Researcher: How does a nanobody grip a helical surface where greasy methionine, valine and leucine side chains lie among charged glutamates and arginines? That is the problem posed by this site on putative alcohol dehydrogenase transcription factor Myb/SANT-like-containing protein 1, from Pleocyemata.

The target sequence: MSVPPSATDQGNVHWSREETMVLIELYRQHPCLWNVKVDMYRDRDKRAAALRQITEDMNRSGTTVTTSDVKRKIESLRNQHRRELRKMQK

The starting nanobody: QVQLVETGGGLVQPGGSLRLSCTASGFDFSSYYMTWYRQAPGKQRELVAVIGYKGSVTNYTDSVRGRFTISRDNTKNMVYLQMNSLKPEDTAVYYCNVKRSKSWGQGTQVTVSS

Structure prediction before any mutation:
């Protein structure tokens, strides 16, 4: 019995709405990634460790994502949030 | 096979409370995020709340934030939804599910009416 080669989706990791909502909460729990007022905000090592922890937490549930996938999704969500804030301020 | 059994629904007046329960089997429950959904008549099923495998990561759709609380007991393979300050708009069949499962339980009816 063989394990098939990894069929990781080449070039597009799909994030379900559930996975996205979990990611948002994990991100919120790591202020060094977003809160400019914490001392660790610009600490490269603390930010890298936070991204690794988020990635491990996402993958424990059977999802297969890399730290790059997580980082990319977080940036997409931040850009979407900034666009929504600008709409509300008009 | 993934099996999900929802209980705890009922008829309540606006402002009332209900606690829904979901018993899950057929998978390694403590390794997965769990989710509550609801479906009102004539509408598509919508996400209500999610909870991470340890229970400390929770998130909610905006319409229920502050009124509903999701929790879990990994020793009993159960997930719960405490629903407070219920509104007529919360009337729906409520379902739990596990990430990416195509299996659904029967759901439990919640009706908020005077």
């Amino acid at each position: 019995m063989s394990v098939p080669p990894s069929a990781t989706d080449q070039g597009n990791v799909h994030w379900s709405r559930e996975e996205t909502m979990v990611l948002i909460e994990l991100y919120r729990q790591h202020p060094c990634l977003w809160n400019v007022k914490v001392d660790m905000y610009r600490d490269r090592d603390k930010r890298a460790a936070a991204l690794r922890q988020i990635t491990e937490d996402m993958n424990r549930s059977g999802t297969t994502v890399t730290t790059s996938d997580v980082k990319r999704k977080i940036e997409s969500l931040r850009n979407q949030h900034r666009r929504e804030l600008r709409k509300m301020q008009k | 096979q993934v099996q999900l059994v929802e209980t705890g629904g009922g008829l309540v007046q606006p402002g009332g409370s209900l606690r829904l329960s979901c018993t899950a089997s057929g998978f390694d429950f403590s390794s997965y995020y769990m989710t509550w959904y609801r479906q009102a008549p004539g509408k598509q099923r919508e996400l209500v709340a999610v909870i991470g495998y340890k229970g400390s990561v929770t998130n909610y759709t905006d319409s229920v934030r502050g009124r509903f609380t999701i929790s879990r007991d990994n020793t009993k393979n159960m997930v719960y939804l405490q629903m407070n300050s219920l509104k007529p708009e919360d009337t729906a069949v409520y379902y739990c599910n596990v990430k990416r499962s195509k299996s659904w339980g029967q759901g439990t009816q919640v009706t908020v009416s005077s």

Modeller: All structures and outcomes here are expectations from a prediction model, and real binding may differ. Numbering runs sequentially along each chain, not by an antibody scheme. Each step alters the parent, the best binder so far.

Researcher: The first step takes tyrosine 32 to serine, tyrosine 53 to serine and valine 57 to histidine. On the target, Tyr32 touches Ser61, Tyr53 hydrogen-bonds to Asp57 and Arg60, and Val57 rests on Val22, Glu25 and Leu26. What is the net effect on binding?

Modeller: A large predicted loss, with no reliable placement for the binder. Removing aromatic surface while making a greasy contact polar may be too much, though the substitutions cannot be judged separately.

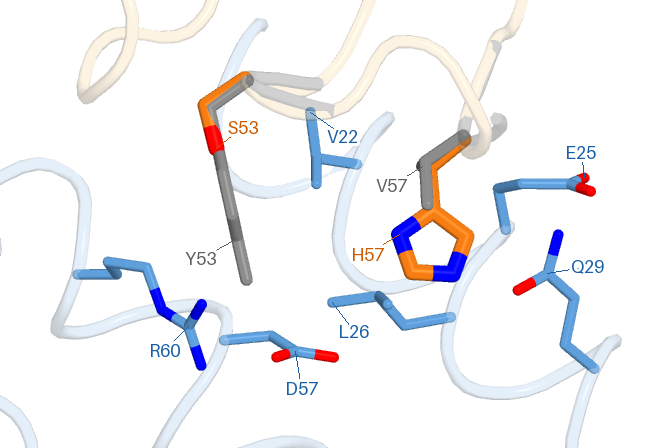
Valine 57 to histidine and tyrosine 53 to serine, laid onto the parent's pose near target Val22, Leu26, Asp57 and Arg60, with old side chains gray, new ones orange and target residues blue. Only one of the repeated predictions is pictured each time, with dashes for its possible hydrogen bonds; the description keeps to bonds found in a majority of the models.

Researcher: What is the likely effect of glycine 55 to glutamate, valine 57 to isoleucine and serine 101 to asparagine? Only Val57 holds steady contact with the target.

Modeller: Likely a large gain, and this becomes the parent. Ile57 leans on target Leu26, while Glu55 and Asn101 make no lasting contact. Binder Tyr33 reaches target Glu19, but the bond from Tyr53 to target Arg60 goes, as does Lys99's salt bridge to target Glu19. These contacts do not explain the gain.

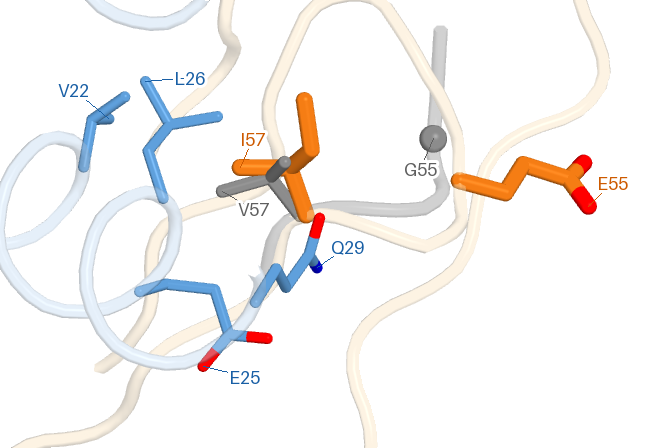
Valine 57 to isoleucine and glycine 55 to glutamate, with target Val22, Glu25, Leu26 and Gln29.

Researcher: How would binding shift with tyrosine 33 to phenylalanine, tyrosine 53 to phenylalanine and arginine 100 to histidine? Tyr33 lies against target Glu18, Glu19 and Val22, Tyr53 bonds to target Asp57, and Arg100 pairs with target Glu19.

Modeller: It would probably not shift, so the parent stays. Both rings keep their packing, though Phe53 cannot make the hydrogen bond. His100 lets go of Glu19 and binder Lys99 takes it up, perhaps compensating.

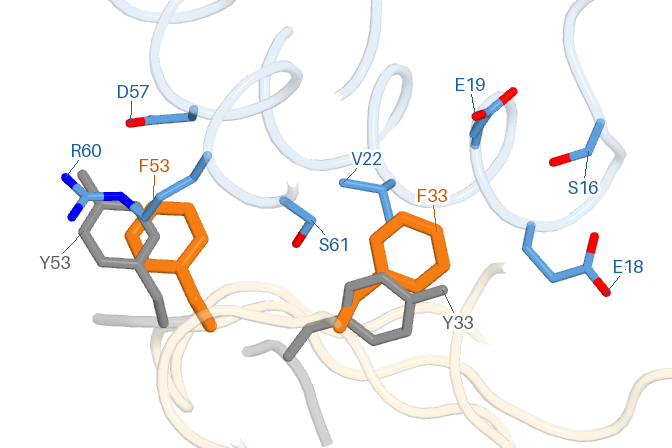
Tyrosines 33 and 53 to phenylalanine, with target Glu18, Glu19, Val22, Asp57 and Arg60.

Researcher: Is isoleucine 57 to valine favourable? Ile57 sits against target Leu26.

Modeller: It is predicted to be neutral, and Ile57 stays. Valine touches target Glu25 and Leu26, so either branched hydrocarbon seems to serve. The earlier gain therefore probably comes from Glu55, Asn101 or both.

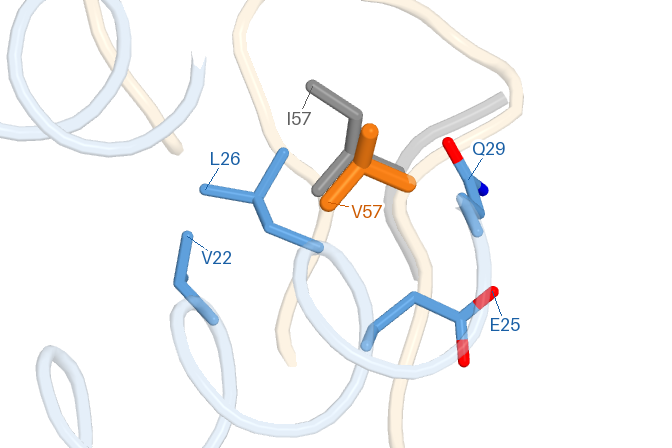
Isoleucine 57 to valine, with target Val22, Glu25 and Leu26.

Researcher: What is the net effect of serine 31 to threonine? Ser31 only grazes target Arg60 and Ser61.

Modeller: No net effect is predicted, and the parent stands. Threonine brushes those residues and target Gly62, so its extra methyl apparently finds little to grip. A salt bridge also appears between binder Asp62 and target Lys87, without evident benefit.

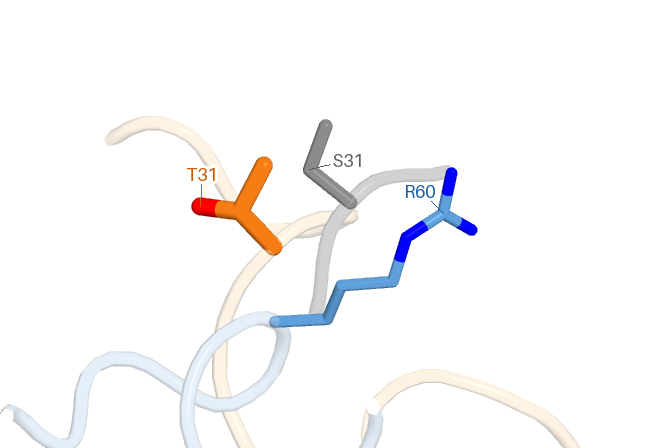
Serine 31 to threonine, with target Arg60.

Researcher: What is the likely effect of isoleucine 57 to threonine, at that contact with target Leu26?

Modeller: Likely a loss, so Ile57 remains. Threonine touches target Glu25 and Leu26. Binder Lys54 pairs with target Asp57, and Lys99 replaces Arg100 at target Glu19. Since the similarly shaped valine is tolerated, a hydroxyl beside the greasy leucine is the probable cost.

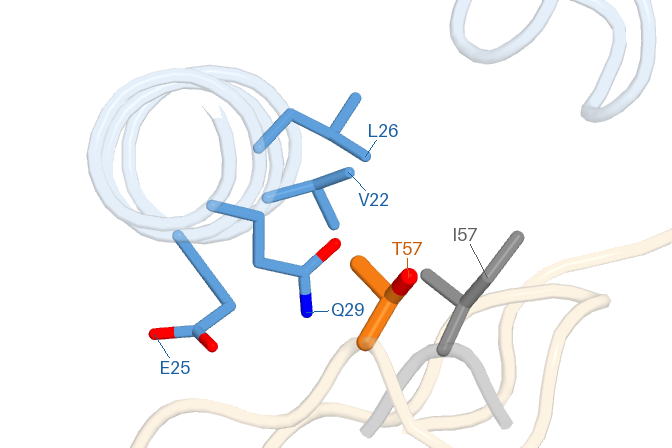
Isoleucine 57 to threonine, with target Val22, Glu25 and Leu26.

Researcher: How would binding shift with methionine 34 to lysine? Met34, in CDR1, has no regular partner on the target.

Modeller: It would probably strengthen, and Lys34 is carried forward. It makes no steady contact either, but binder Tyr33 gains a backbone-to-backbone hydrogen bond with target Ser61. Tyr53 gains a backbone bond to Ser61 too, and recovers its bond to target Arg60. The effect looks indirect, perhaps a reseating of the loops.

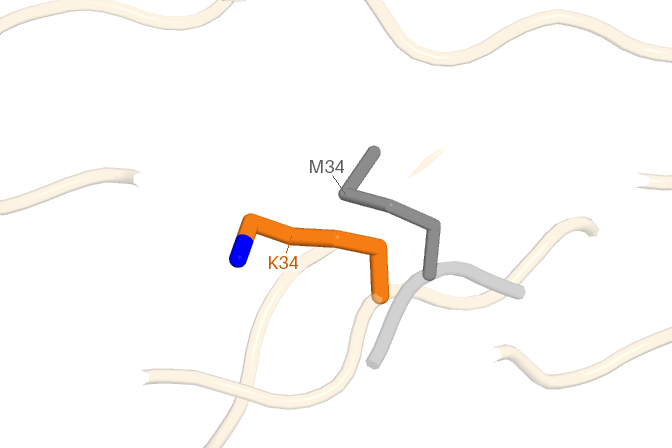
Methionine 34 to lysine, with no target residue near enough to draw.

Researcher: Is lysine 99 to glycine favourable? In this parent, Lys99 rests against target Gly62.

Modeller: Yes, it is predicted to be favourable, and Gly99 joins the parent. Glycine has no stable contact, so direct interactions do not account for this. Dropping a long side chain may give its neighbours room or let CDR3 bend more easily.

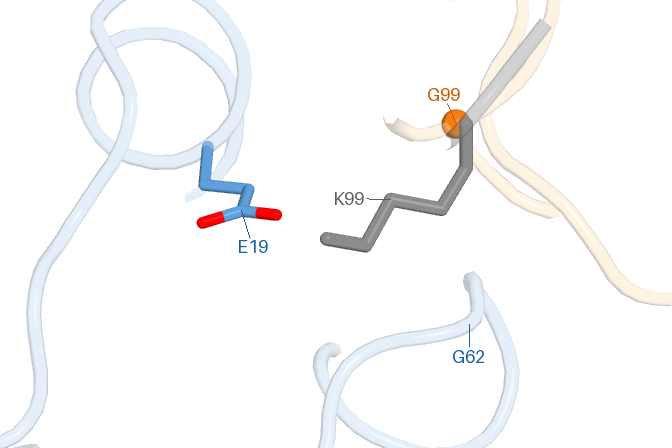
Lysine 99 to glycine, with target Glu19 and Gly62.

Researcher: What is the net effect of threonine 58 to proline? Thr58 just skims target Glu25.

Modeller: A large predicted loss, with no dependable pose. Proline removes a backbone NH and restricts the chain, which could distort the strand carrying the binder's contact residues Ile57 and Asn59.

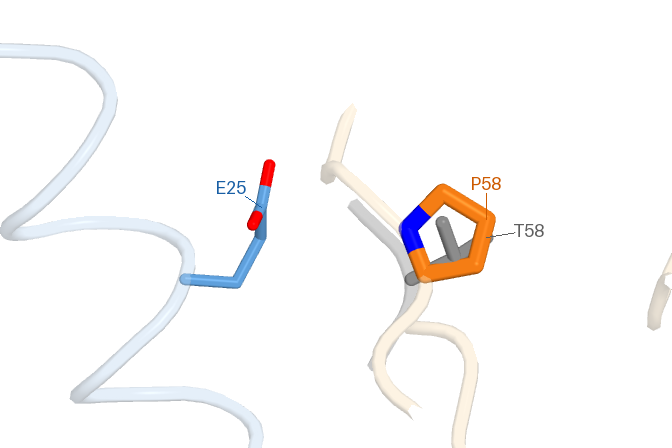
Threonine 58 to proline, laid onto the parent's pose near target Glu25.

Researcher: What is the likely effect of tyrosine 33 to glycine, threonine 35 to phenylalanine and asparagine 59 to arginine? Tyr33 now contacts target Glu18 and hydrogen-bonds to Glu19 and Ser61. Thr35 touches target Glu18, and Asn59 bonds to the backbone of target Met21.

Modeller: Likely a severe loss, and the complex becomes uncertain. A central ring disappears while two small residues turn bulky, and any of these could spoil the fit.

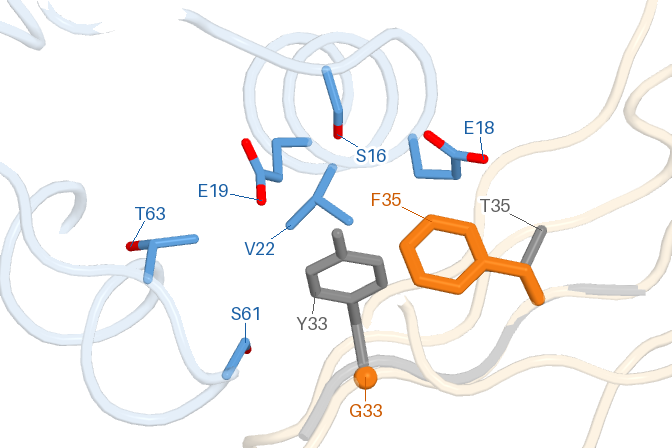
Tyrosine 33 to glycine and threonine 35 to phenylalanine, laid onto the parent's pose near target Glu18, Glu19 and Ser61.

Researcher: How would binding shift with valine 50 to asparagine, asparagine 59 to glycine and arginine 100 to asparagine? Val50 covers target Met21 and Val22, and Asn59 holds Met21. Arg100 pairs with target Glu19 and bonds to the backbone of target His14.

Modeller: It would likely weaken sharply, with no convincing pose. Hydrophobic cover, hydrogen bonding and a charge pair are all at stake, so no single cause stands out.

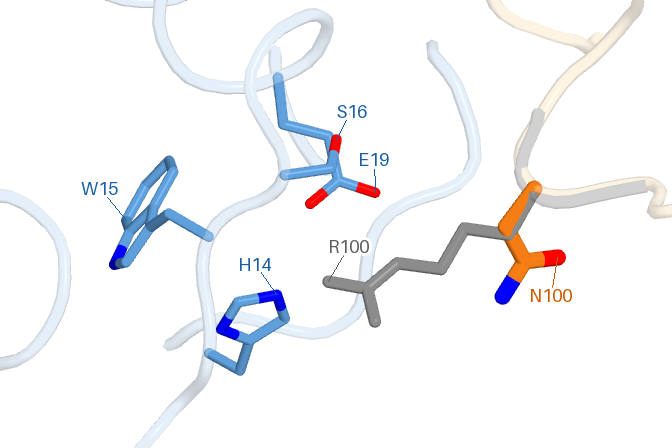
Arginine 100 to asparagine, laid onto the parent's pose near target His14 and Glu19.

Researcher: Is glycine 52 to asparagine favourable? Gly52 is only lightly in touch with target Ser61.

Modeller: No, it is predicted to be strongly unfavourable. Asn52 meets target Val22 and bonds to Ser61, while binder Lys54 and Ile57 gain contacts. But Tyr53 loses its hold on Ser61, and binder Ser31 loses its backbone bond with target Gly62. The added side chain seems to wedge the loops away from the target.

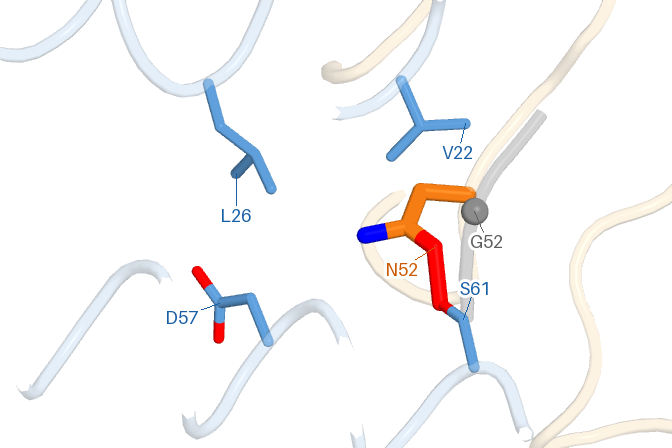
Glycine 52 to asparagine, with target Val22, Leu26, Asp57 and Ser61.

Researcher: What is the net effect of arginine 100 to glycine, at the link to target His14 and Glu19?

Modeller: A predicted net loss. Glycine keeps neither contact, and the bonds from binder Tyr33 to target Glu19 and from Ser31 to target Gly62 also vanish. Arginine probably steadies this edge. Histidine is tolerated in the earlier combination, but there Lys99 is available to pair with Glu19.

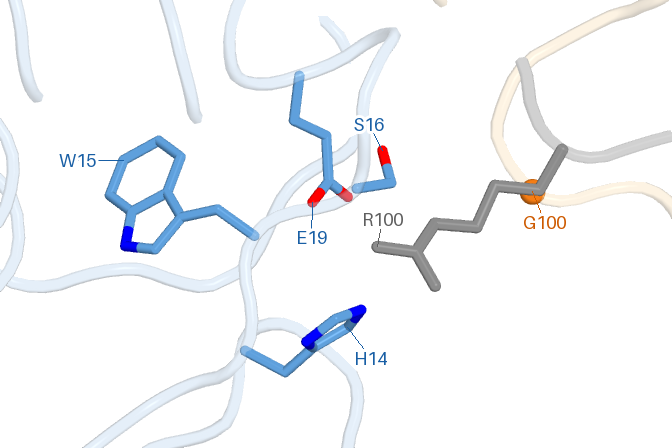
Arginine 100 to glycine, with target His14, Trp15, Ser16 and Glu19.

Researcher: What is the likely effect of tyrosine 33 to lysine? The tyrosine spans target Glu18, Glu19 and Ser61.

Modeller: Likely a large loss. Lysine keeps the Glu18 contact and the backbone bond to Ser61, but loses Glu19 and forms no salt bridge. Binder Ser31's bond to target Gly62 goes too. Despite the nearby acids, this position seems to need a broad ring more than a positive charge.

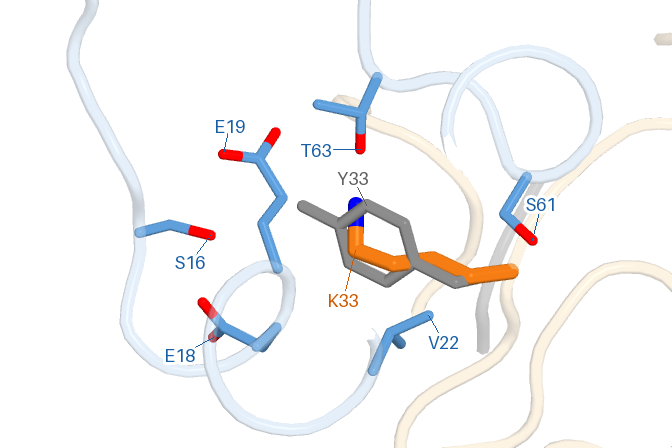
Tyrosine 33 to lysine, with target Glu18, Glu19, Val22 and Ser61.

Researcher: How would binding shift with tyrosine 32 to proline, tyrosine 53 to arginine and serine 56 to aspartate? On the target, Tyr32 touches Gly62, Tyr53 engages Asp57, Arg60 and Ser61, and Ser56 makes a backbone bond to Gln29.

Modeller: It would likely weaken greatly, and the binder moves. Pro32 meets target Arg60, Arg53 bonds to the backbone of target Asn59, and Asp56 keeps Gln29. CDR1's backbone bonds to target Ser61 and Gly62 break, which may outweigh new packing on target Val22 and Glu25.

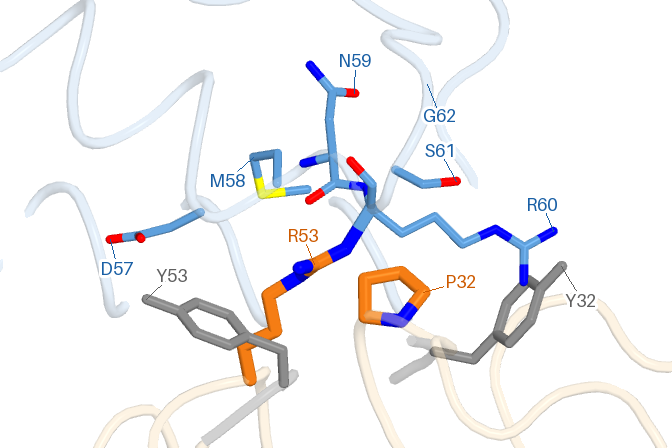
Tyrosine 53 to arginine and tyrosine 32 to proline, with target Asp57 through Gly62.

Researcher: Are tyrosine 53 to lysine, asparagine 59 to tryptophan and arginine 100 to lysine favourable together? The originals hold target Asp57, Met21 and Glu19 respectively.

Modeller: No, the prediction is strongly unfavourable, without a trustworthy pose. Lys100 preserves the charge, but its shorter reach, the missing ring at 53 or the bulk at 59 could each contribute.

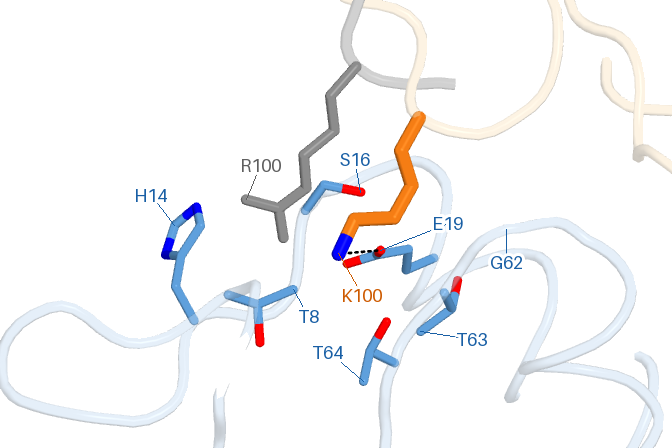
Arginine 100 to lysine, with target His14, Ser16 and Glu19.

Researcher: What is the net effect of isoleucine 57 to histidine, asparagine 59 to alanine and arginine 100 to asparagine? Their present partners include target Leu26, Met21 and Glu19 respectively.

Modeller: A large predicted loss. His57 touches target Leu26 and Asp57, Ala59 touches Met21 without a hydrogen bond, and Asn100 hardly reaches Glu19. Binder Tyr33 also loses its bond to Glu19. The remaining packing apparently cannot make up for the lost polar links.

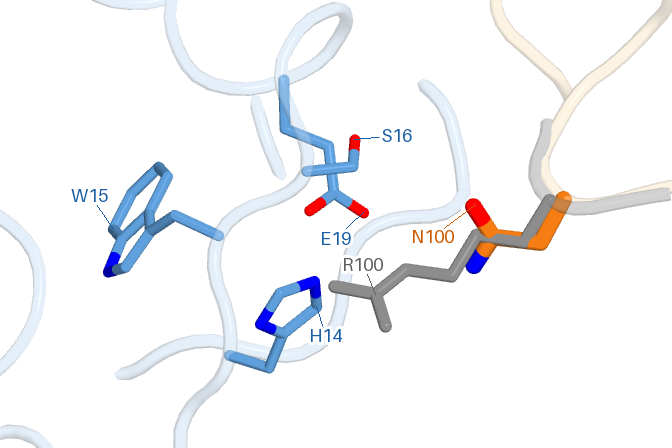
Arginine 100 to asparagine, with target His14, Trp15, Ser16 and Glu19.

Researcher: What is the likely effect of threonine 58 to serine, at that faint contact with target Glu25?

Modeller: Likely no real change, so Thr58 stays. Serine is equally peripheral, while binder Ile57 reaches target Asp57 and binder Asn59 reaches Glu25. Set beside the proline result, this suggests that the backbone matters more here than the methyl.

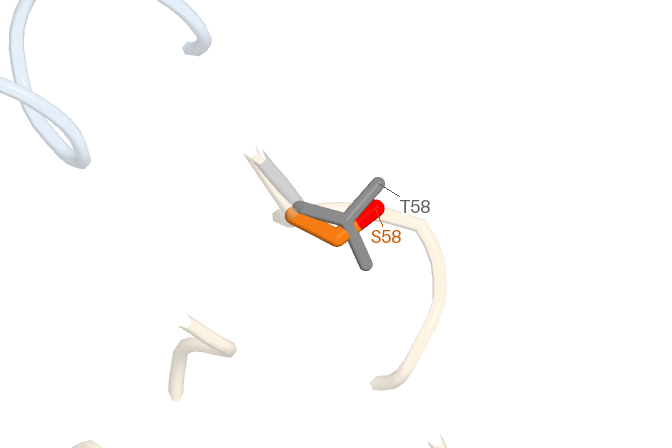
Threonine 58 to serine, with no target residue close enough to show.

Researcher: How would binding shift with tyrosine 53 to histidine? Tyr53 lies along target Asp57, Arg60 and Ser61, bonding to Asp57 and Ser61.

Modeller: It would probably not shift, and Tyr53 stays. Histidine reproduces those contacts, and binder Ile57 also touches target Asp57. A smaller flat ring with a hydrogen-bond donor seems sufficient.

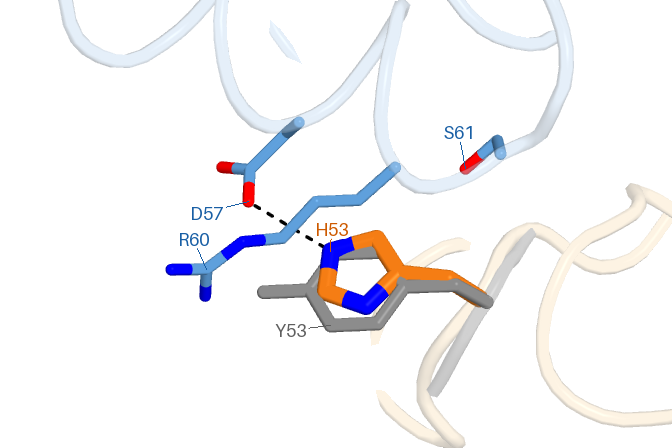
Tyrosine 53 to histidine, with target Asp57, Arg60 and Ser61.

Researcher: Which design is best overall?

Modeller: The one carrying Lys34, Glu55, Ile57, Gly99 and Asn101. It is predicted to bind far better than the start, with a confidently modelled interface.

Its sequence: QVQLVETGGGLVQPGGSLRLSCTASGFDFSSYYKTWYRQAPGKQRELVAVIGYKESITNYTDSVRGRFTISRDNTKNMVYLQMNSLKPEDTAVYYCNVGRNKSWGQGTQVTVSS

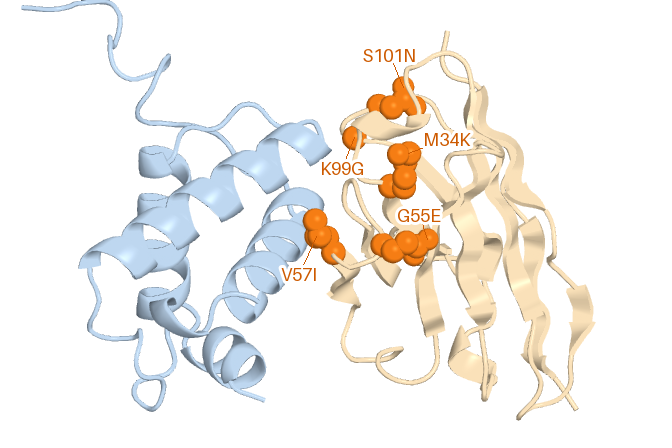
The final complex, with the target pale blue, the binder pale orange and side chains that differ from the start as orange spheres.

Researcher: What does this target want from a binder?

Modeller: The predictions favour a ring at binder position 33 against target Glu18 and Glu19, and another at 53 along target Asp57 and Arg60. They favour isoleucine or valine at 57 against target Leu26, and arginine at 100 to pair with target Glu19. Backbone bonds from CDR1 to target Ser61 and Gly62 accompany the best design, as do Lys34 and Gly99, which seem to help indirectly.

The modelled interface also uses binder Leu47 and Val50 over target Met21, Thr35 and Tyr37 at target Glu18, Asn59 at Met21's backbone and Ser56 at target Gln29, though none is tested alone. The predictions argue against lysine at 33, threonine at 57, proline at 58, glycine at 100 and adding a side chain such as asparagine at 52, where new contacts come at the expense of existing ones.